A nanobody against the Polynucleobacter major membrane immunogen

The target was the major membrane immunogen, a membrane-anchored lipoprotein from Polynucleobacter: MNKYTILIMLFSTCLIAACSKSDNTKLSAEKSLELSKKCSDQSIIAFKQLGFKVGTTDFYENHYNNKLNKCFILIQSPIATASANKQLIDAFELKSYAYWEVRFDNKKLENAFQVCEITIPNEPKKLCKSADDFDKFVSAYMNE

The starting binder was a nanobody of 112 residues: EVQLVESGGGLVQAGGSLRLSCVASGITLSNRWLAWYRQPPGNERDWVATIGPKSTQYADSVKGRFTVSRDNAKNTLYLQMNSLEPEDTATYYCWDFSYLIWGQGTLVTVSS

This is the structural model for those sequences.
């Protein structure tokens, strides 16, 4: 192949690559929006399947994590009578990634009991130290 | 030491407005789940509103009238209360789900 033939092929390849990159970026953005919408729709279903009710003190946020290609739901049940909890769950598989709970004895409020667990599927269960540790762990899943 | 201090309560006529503030020290309020509760005289604390990192939720009794917000630069949680009714009379508390703490409360009295 002569010098001009190689240059022309490189020029054509660059043009095709640029066109491919633009098309792939647009398709990736459209796919990301589609996945986020599916995640939002599934999160409502998961919330109800887990026994929570919309319009109560129970609260959730969802996020499609592009790095992990998973839909997460973060559920928070604030104090109603004697307990509060937070849960990070895969909204499709309903697998828990993290769980935090505090329980109060109304007669012994100073003796509140806490549970803080990290339960990533296929990894050994770990204990977290506090609600702050829980929040920091969860942030990576809910913001990336 | 972690503290929450509510302020902005007072006496207001029905139909009026108040803005409550909850100033935090010892913790940073950004990206936290925070709530407003209220305790009517002689009654239990009732949930009012919750703010998470990306969303808000309200009790049906205040929806459309109250707005929760946060100012990370001032480390302050707000409750804007509009179209106040006598049934909104209560001591209002802010709540942090991570530290499980309440402020001292701020009294709101709504007169007829």
């Amino acid at each position: 192949m002569n010098k001009y033939t190689i240059l022309i092929m490189l020029f054509s390849t660059c043009l095709i690559a640029a066109c491919s990159k633009s098309d792939n970026t647009k398709l990736s953005a459209e796919k990301s929006l589609e996945l986020s919408k599916k995640c939002s729709d599934q999160s409502i279903i998961a919330f109800k399947q887990l026994g929570f009710k919309v319009g109560t003190t129970d609260f959730y946020e969802n996020h499609y994590n592009n790095k992990l290609n998973k839909c997460f739901i973060l559920i928070q049940s604030p104090i109603a009578t004697a307990s509060a909890n937070k849960q990070l769950i895969d909204a499709f598989e309903l697998k828990s990634y993290a769980y935090w709970e505090v329980r109060f004895d109304n007669k012994k409020l100073e003796n509140a009991f806490q549970v803080c667990e990290i339960t990533i599927p296929n990894e050994p269960k770990k204990l977290c130290k506090s609600a702050d540790d829980f929040d920091k762990f969860v942030s990576a899943y809910m913001n990336e | 030491e972690v503290q929450l201090v509510e302020s902005g309560g007072g006496l207001v006529q029905a139909g009026g407005s108040l803005r409550l503030s909850c100033v935090a020290s010892g913790i940073t309020l950004s990206n936290r789940w925070l709530a407003w509760y209220r305790q009517p005289p002689g009654n239990e604390r009732d949930w009012v509103a919750t703010i998470g990192p990306k969303s808000t939720q309200y009790a049906d009794s205040v929806k459309g009238r109250f707005t929760v917000s946060r100012d990370n630069a001032k480390n302050t949680l707000y409750l804007q209360m509009n179209s106040l009714e006598p049934e909104d009379t209560a001591t209002y508390y802010c709540w942090d789900f991570s530290y499980l703490i309440w402020g001292q409360g701020t009294l709101v009295t709504v007169s007829s």

The site lay across the target's strands, including Phe59 to His63, Leu74 to Gln76, and the hydrophobic residues Trp100, Val102 and Phe104. Around them were loops near Gly55 and Pro78, and the acidic helix residues Asp132 and Asp135.

Nothing was measured; all structures and outcomes here are computed predictions. Numbering runs sequentially along each chain, without an antibody scheme, and CDR1 to CDR3 are the nanobody's variable loops. Each mutant was made from, and compared with, the best design so far, called the incumbent. The first incumbent was the starting binder, which could not be placed reliably on the target.

The first mutant, Gln57Tyr/Phe97Tyr, put tyrosines into CDR2 and CDR3, where the old residues had no assignable contacts. Its predicted interaction lost strength against the incumbent. It had no dependable placement either, so contacts could not explain the loss.

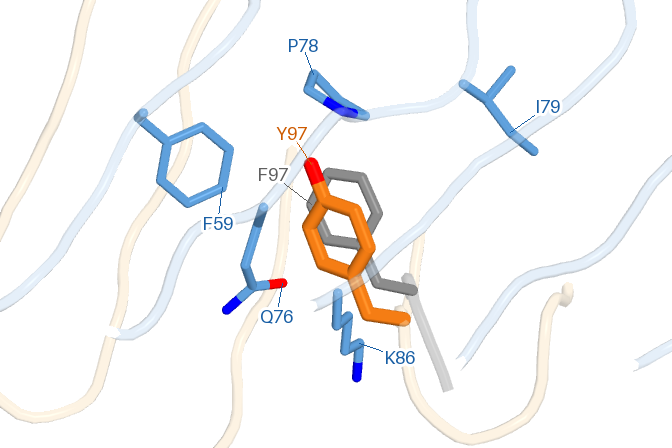
Phe97Tyr near target Phe59, Gln76 and Lys86, with the old side chain gray, the new one orange and target residues blue. In every panel, a dashed line is a polar contact in that particular model; some don't hold up in repeat predictions, and the text doesn't count them.

Gly52Pro/Ser98Leu/Leu100Phe changed one CDR2 and two CDR3 residues, again without known partners. The predicted binding outcome, relative to the incumbent, was a loss. The binder's position remained uncertain, leaving the cause unknown.

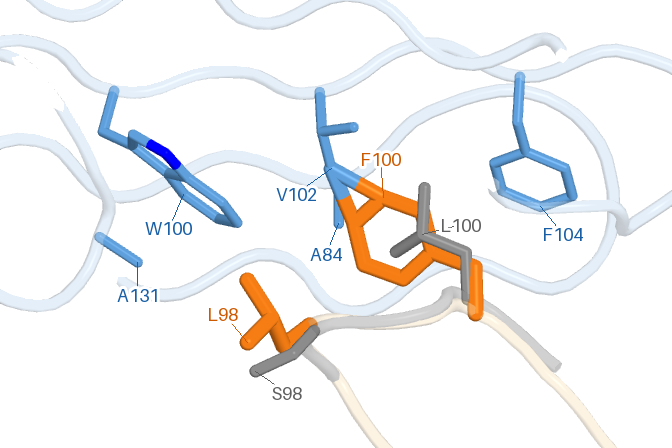
Leu100Phe and Ser98Leu near target Trp100, Val102 and Phe104, with the old binder overlaid on the new pose.

Leu100Arg alone exchanged a hydrophobic CDR3 residue, with no established contacts, for a positively charged one. This mutant was predicted to bind less strongly than the incumbent. The loss belonged to this single change, but there was no reliable interface from which to read a reason.

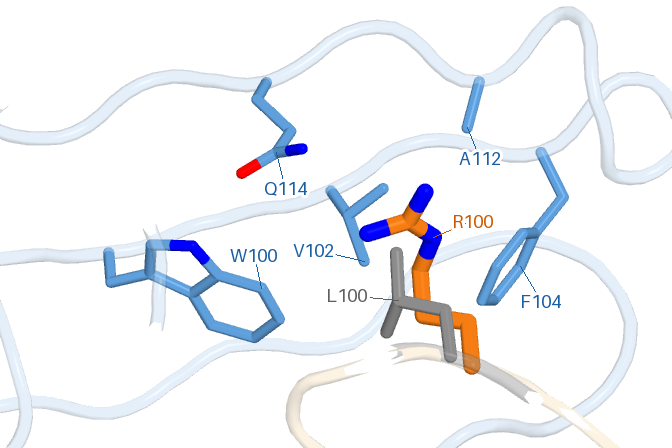
Leu100Arg beside target Trp100, Val102 and Phe104.

Arg32Ile/Pro53Val/Phe97Tyr altered one residue in each CDR of the still unplaced binder. Predicted binding improved, and this mutant became the incumbent. It now had a defined position: binder Val53 made a backbone hydrogen bond to target Glu61, while Tyr97 lay against target Gln76 and Ile79 and made a backbone hydrogen bond to Lys86. Ile32 found no steady partner. Proline restricts the backbone and lacks an amide hydrogen, so its removal may have let CDR2 pair with the target strand, though no change was tested alone.

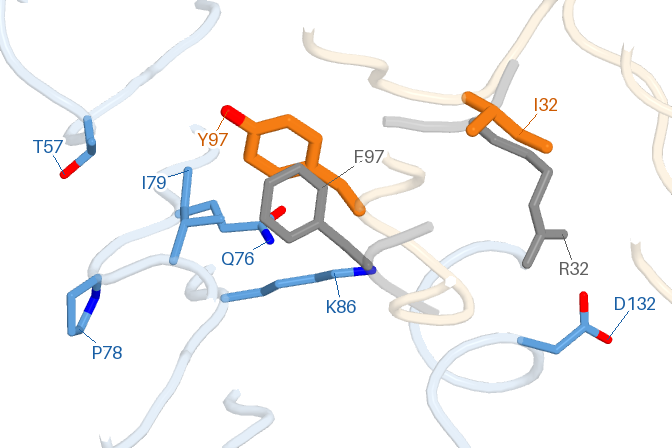
Phe97Tyr and Arg32Ile with target Gln76, Ile79, Lys86 and Asp132.

Asn31Gln/Gly52Glu replaced an asparagine without stable contacts and a glycine that grazed target Phe59 and Glu61. In this mutant, the modelled interaction was greatly weakened. The binder no longer had a reliable position. A glutamate at 52 may have crowded the strand and repelled target Glu61.

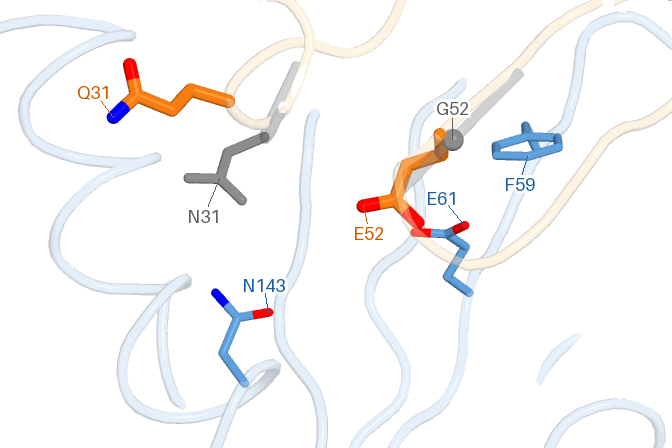
Gly52Glu and Asn31Gln, overlaid on the earlier pose, with target Phe59, Glu61 and Asn143.

Tyr58Asp put a small acidic residue in place of a CDR2 aromatic that had no steady target contact. With it in place, the binder was predicted to outbind the incumbent, and the change was kept. Binder Asp58 had no steady contact either, but its neighbour Gln57 gained a hydrogen bond to the backbone of target Gly55. The benefit was probably indirect, through the positioning of that neighbour.

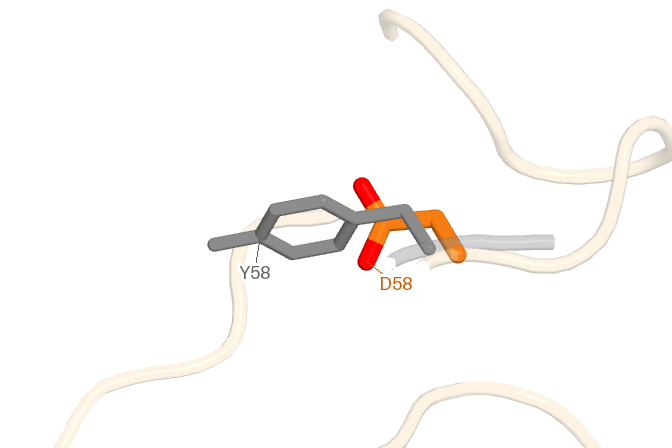
Tyr58Asp, with no target residue near enough to be drawn.

Ser55Lys/Tyr97Gln/Leu100Lys changed a serine hydrogen-bonded to target Glu61, a tyrosine resting on Gln76, and a leucine set against target Trp100, Val102 and Phe104. The computed interaction lost strength against the incumbent. Lys55 kept the backbone bond to target Glu61 but lost the side-chain one, and Lys100 no longer reached target Trp100. New hydrogen bonds, including those from Gln97 to the backbone of target Ser77 and Asn85, did not compensate. Losing the serine hydroxyl and putting charge on a hydrophobic patch were both plausible costs.

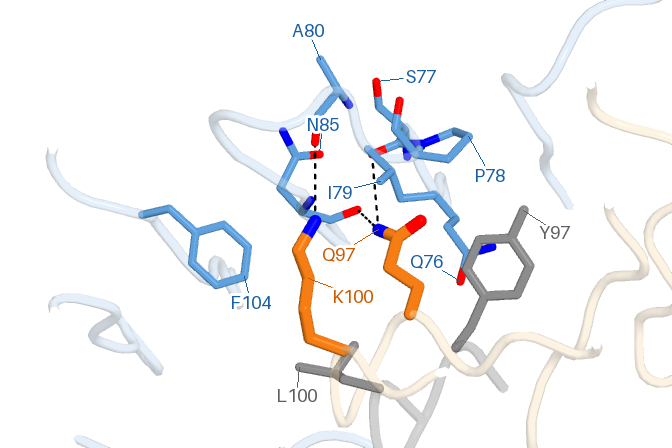
Tyr97Gln and Leu100Lys with target Gln76, Ser77, Asn85 and Phe104.

In Trp33Leu/Gln57Trp, the old tryptophan had covered target Phe59, Tyr60, Glu61, Leu74 and Gln76 and hydrogen-bonded to Glu61. The glutamine had bonded to the backbone of target Gly55, Thr56 and Asp58. The predicted outcome against the incumbent was a large loss. No dependable placement survived. Leucine probably could not fill the space of the broad indole ring, nor tryptophan reproduce the bonds of glutamine's amide, which both donates and accepts.

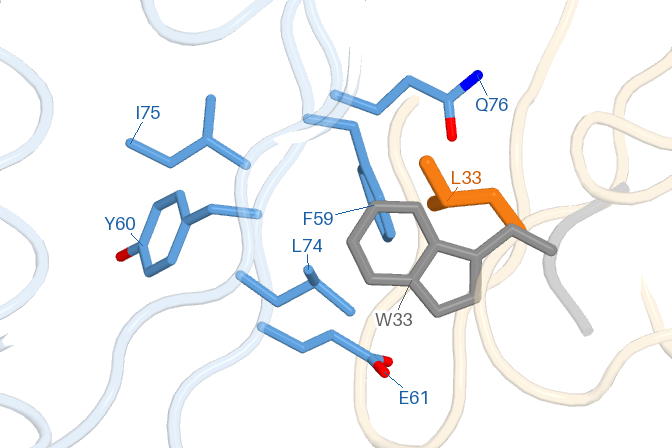
Trp33Leu, overlaid on the earlier pose, among target Phe59, Tyr60, Glu61, Leu74 and Gln76.

Ile32Lys/Tyr97Pro replaced an isoleucine lacking a steady partner and the tyrosine on target Gln76. This mutant was predicted to bind more strongly than the incumbent, and succeeded it. Lys32 formed salt bridges with target Asp132 and Asp135, Pro97 stayed against Gln76, and binder Trp95 met target Pro78. Binder Ser98 lost its bond to target Asp135, and Leu100 its contact with target Trp100. Charge pairing, a stiffer CDR3, or both may have outweighed those losses.

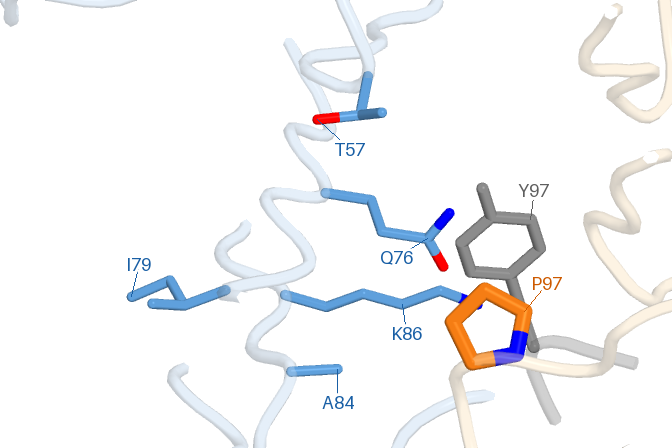
Tyr97Pro near target Gln76, Ile79, Ala84 and Lys86.

Thr28Ser/Val53Pro/Pro97Phe altered a threonine without stable contacts and restored two starting residues, replacing the valine bonded to target Glu61 and the proline on Gln76. Predicted binding worsened sharply. The binder could no longer be placed with confidence, consistent with proline at 53 hindering backbone pairing, although the other changes may have contributed.

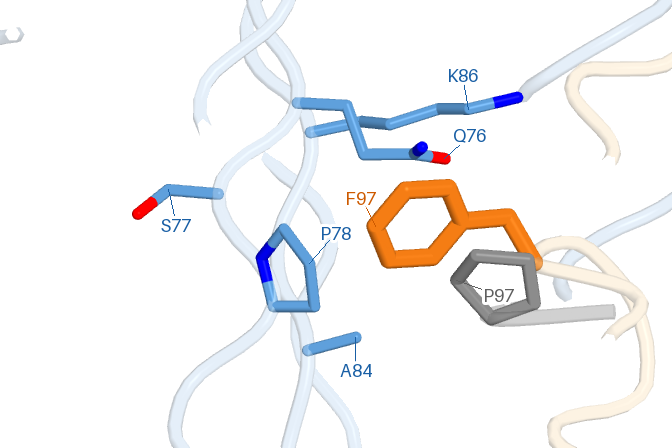
Pro97Phe, overlaid on the earlier pose, near target Gln76, Pro78 and Ala84.

Ser30Glu/Val53Ala changed a CDR1 serine with no steady contact and shortened the valine whose backbone bonded to target Glu61. The modelled interaction was strengthened, making this the incumbent. Ala53 kept the backbone bond, and Glu30 found no lasting partner. Binder Tyr37, in the framework, gained contact with target Ala80, while Trp33 lost its hydrogen bond to target Glu61 and Pro97 left Gln76. These shifts did not clearly explain the gain.

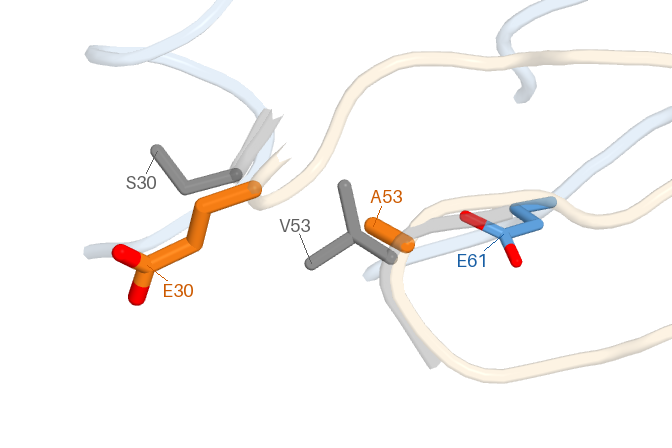
Val53Ala and Ser30Glu with target Glu61.

Thr50Ser/Thr56His/Tyr99Glu replaced two binder threonines, the first resting on target Phe59 and the second just brushing it, and a tyrosine hydrogen-bonded to target Asp132. With these in place, the binder was predicted to underperform the incumbent by a wide margin. Ser50 lost the contact, His56 remained marginal, and Glu99 put a negative charge beside target Asp132. Repulsion in place of a hydrogen bond was a likely cost, perhaps compounded by the missing methyl group at 50.

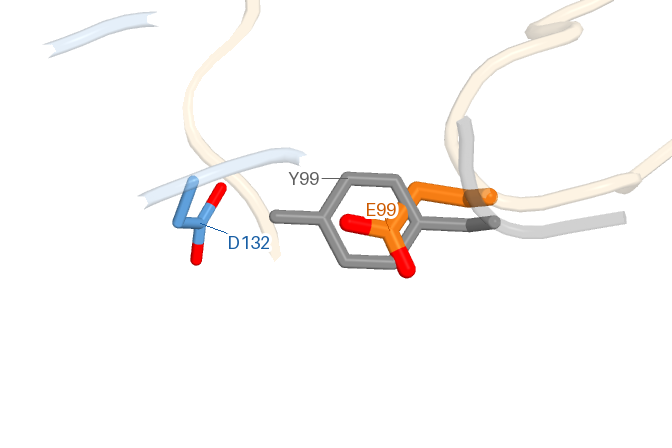
Tyr99Glu beside target Asp132.

In Gly52Ser/Ser98Phe/Leu100Gly, the glycine had skimmed target Phe59 and Glu61, the serine had skimmed Trp100 and Ala131, and the leucine had nestled against target Val102, Phe104 and Leu109. The predicted interaction lost much strength against the incumbent. Placement became unreliable. Stripping the leucine from its hydrophobic patch probably hurt, and added bulk at 52 or 98 may have too.

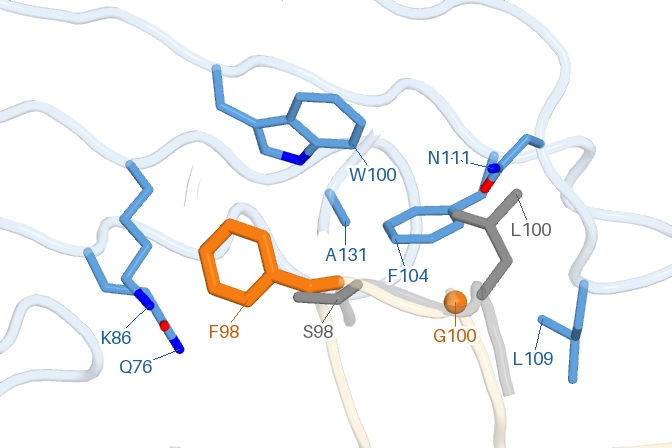
Ser98Phe and Leu100Gly with target Trp100, Phe104, Leu109 and Ala131.

Trp33Ile/Thr50Glu changed the tryptophan lying across target Phe59, Tyr60, Glu61, Leu74, Gln76 and Lys86, and the threonine resting on Phe59. The computed outcome against the incumbent was a large loss. The binder's position became uncertain, so no new contacts could be assigned. Isoleucine, like leucine before it, was probably too small to replace the indole ring, and glutamate may have sat poorly against the nonpolar ring of target Phe59.

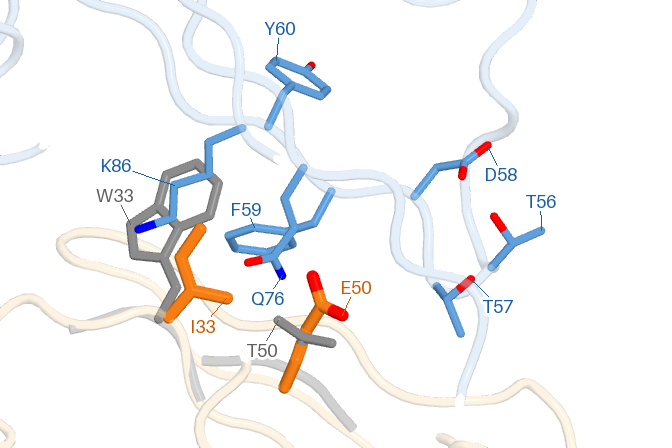
Trp33Ile and Thr50Glu, overlaid on the earlier pose, with target Phe59, Tyr60, Gln76 and Lys86.

Ser55Val/Ser98Ile put branched hydrophobic residues in place of the serine bonded to target Glu61 and the serine lightly touching target Trp100 and Ala131. This mutant was predicted to bind far less strongly than the incumbent. Val55 kept the backbone bond, and Ile98 pressed against target Lys86, Trp100 and Ala131, but the side-chain bond to Glu61 vanished, as did binder Tyr37's contact with target Ala80. As with lysine at 55, extra packing apparently could not replace the hydroxyl, though neither mutant isolated that effect.

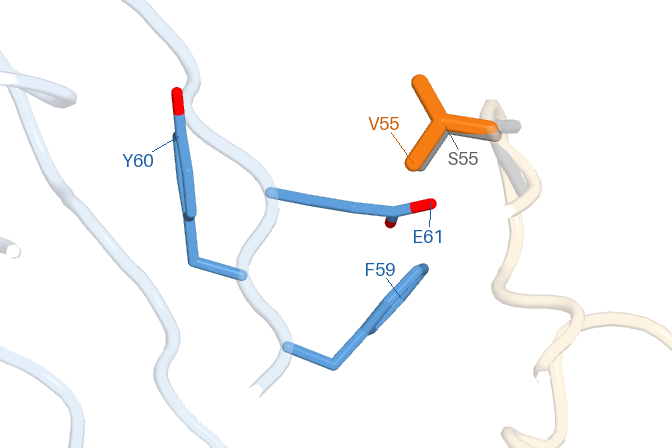
Ser55Val beside target Phe59, Tyr60 and Glu61.

Gly52Ala/Ala53Pro/Trp95Asp changed the glycine next to target Phe59 and Glu61, the alanine bonded to Glu61, and the tryptophan on target Pro78. Predicted binding worsened greatly. Ala52 made closer contact, but Pro53 lost the backbone bond and Asp95 had no steady partner. Binder Tyr37 and Trp47 also lost contact with target Ala80 and Gly55, respectively. Proline again seemed to disrupt pairing, here alongside the loss of aromatic packing.

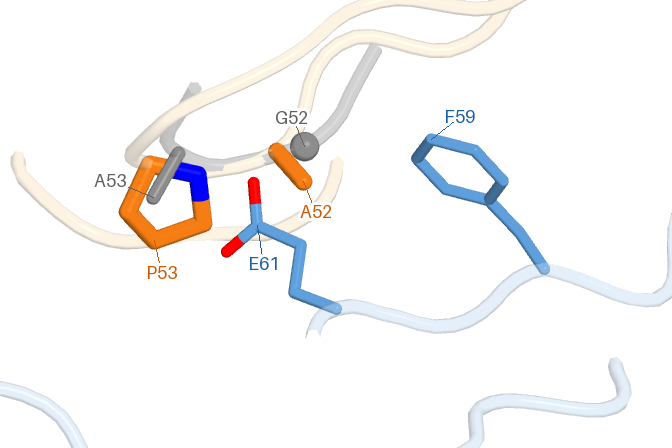
Gly52Ala and Ala53Pro beside target Phe59 and Glu61.

Lys32Asn/Thr50Ala/Leu100Asn replaced a lysine by now only fringing target Asp132 and Asp135, the threonine on Phe59, and the leucine on Val102, Phe104 and Leu109. The modelled interaction was severely weakened. The binder had no trustworthy position. Polar asparagine probably suited the hydrophobic patch poorly, though the other changes could share the blame.

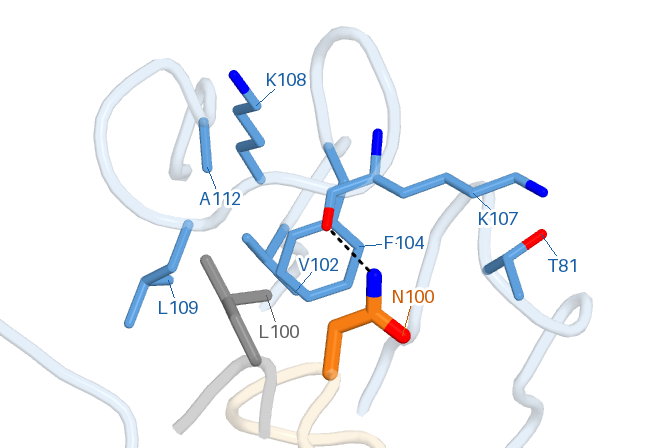
Leu100Asn among target Val102, Phe104 and Leu109.

Trp33Asn/Thr50Trp removed the tryptophan spanning target Phe59 to Glu61, Leu74, Gln76 and Lys86, and introduced another in place of the threonine on Phe59. With these changes, the binder was expected to fall far short of the incumbent. It could not be placed reliably. Asparagine likely left a gap, while tryptophan at 50 may have crowded the interface.

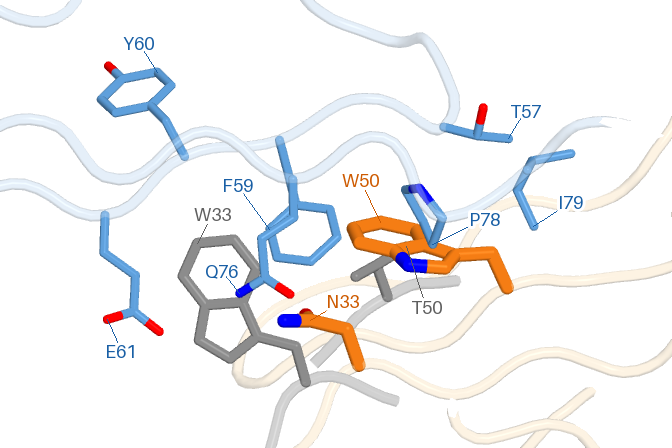
Trp33Asn and Thr50Trp with target Phe59, Tyr60, Glu61 and Gln76.

The best design overall was the incumbent reached with Ser30Glu/Val53Ala. It differed from the start by Ser30Glu/Arg32Lys/Pro53Ala/Tyr58Asp/Phe97Pro, had a confidently modelled interface, and was predicted to bind far better: EVQLVESGGGLVQAGGSLRLSCVASGITLENKWLAWYRQPPGNERDWVATIGAKSTQDADSVKGRFTVSRDNAKNTLYLQMNSLEPEDTATYYCWDPSYLIWGQGTLVTVSS

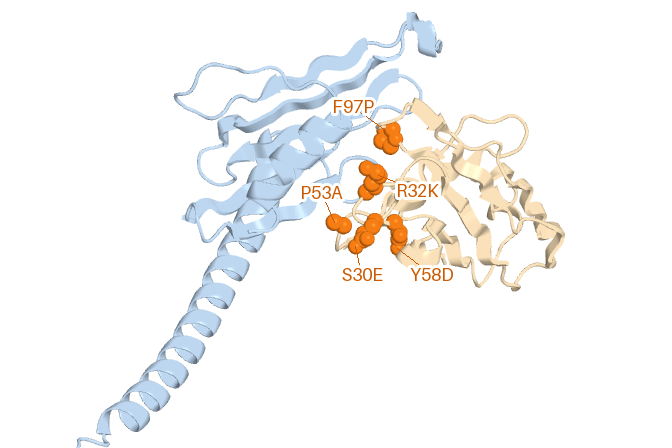
The whole final complex, with the target pale blue, the binder pale orange and side chains that differ from the start as orange spheres.

The predictions favored a binder whose backbone at 53 to 55 hydrogen-bonded to the target strand around Glu61. That went with glycine at 52, alanine or valine at 53, and a serine hydroxyl at 55. Binder Gln57 held the backbone of the target's Gly55 loop, apparently helped by aspartate at binder position 58, the only gain traced to a single change.

For packing, they favored the binder's broad Trp33 across the strands, Thr50 on target Phe59, Trp95 on target Pro78, Pro97 on target Ala84, and an aliphatic Leu100 on target Val102, Phe104 and Leu109. The framework aromatics Tyr37 and Trp47 met the target's loops. Facing the acidic helix, they favored a hydrogen-bonding Tyr99 and possibly Lys32, although its salt bridges did not persist.

They disfavored proline at binder position 53, larger residues at 52, smaller ones at 33, loss of the hydroxyl at 55, negative charge at 99, and polar or charged residues at 100. Most of these warnings were inferred from mutants carrying several changes at once.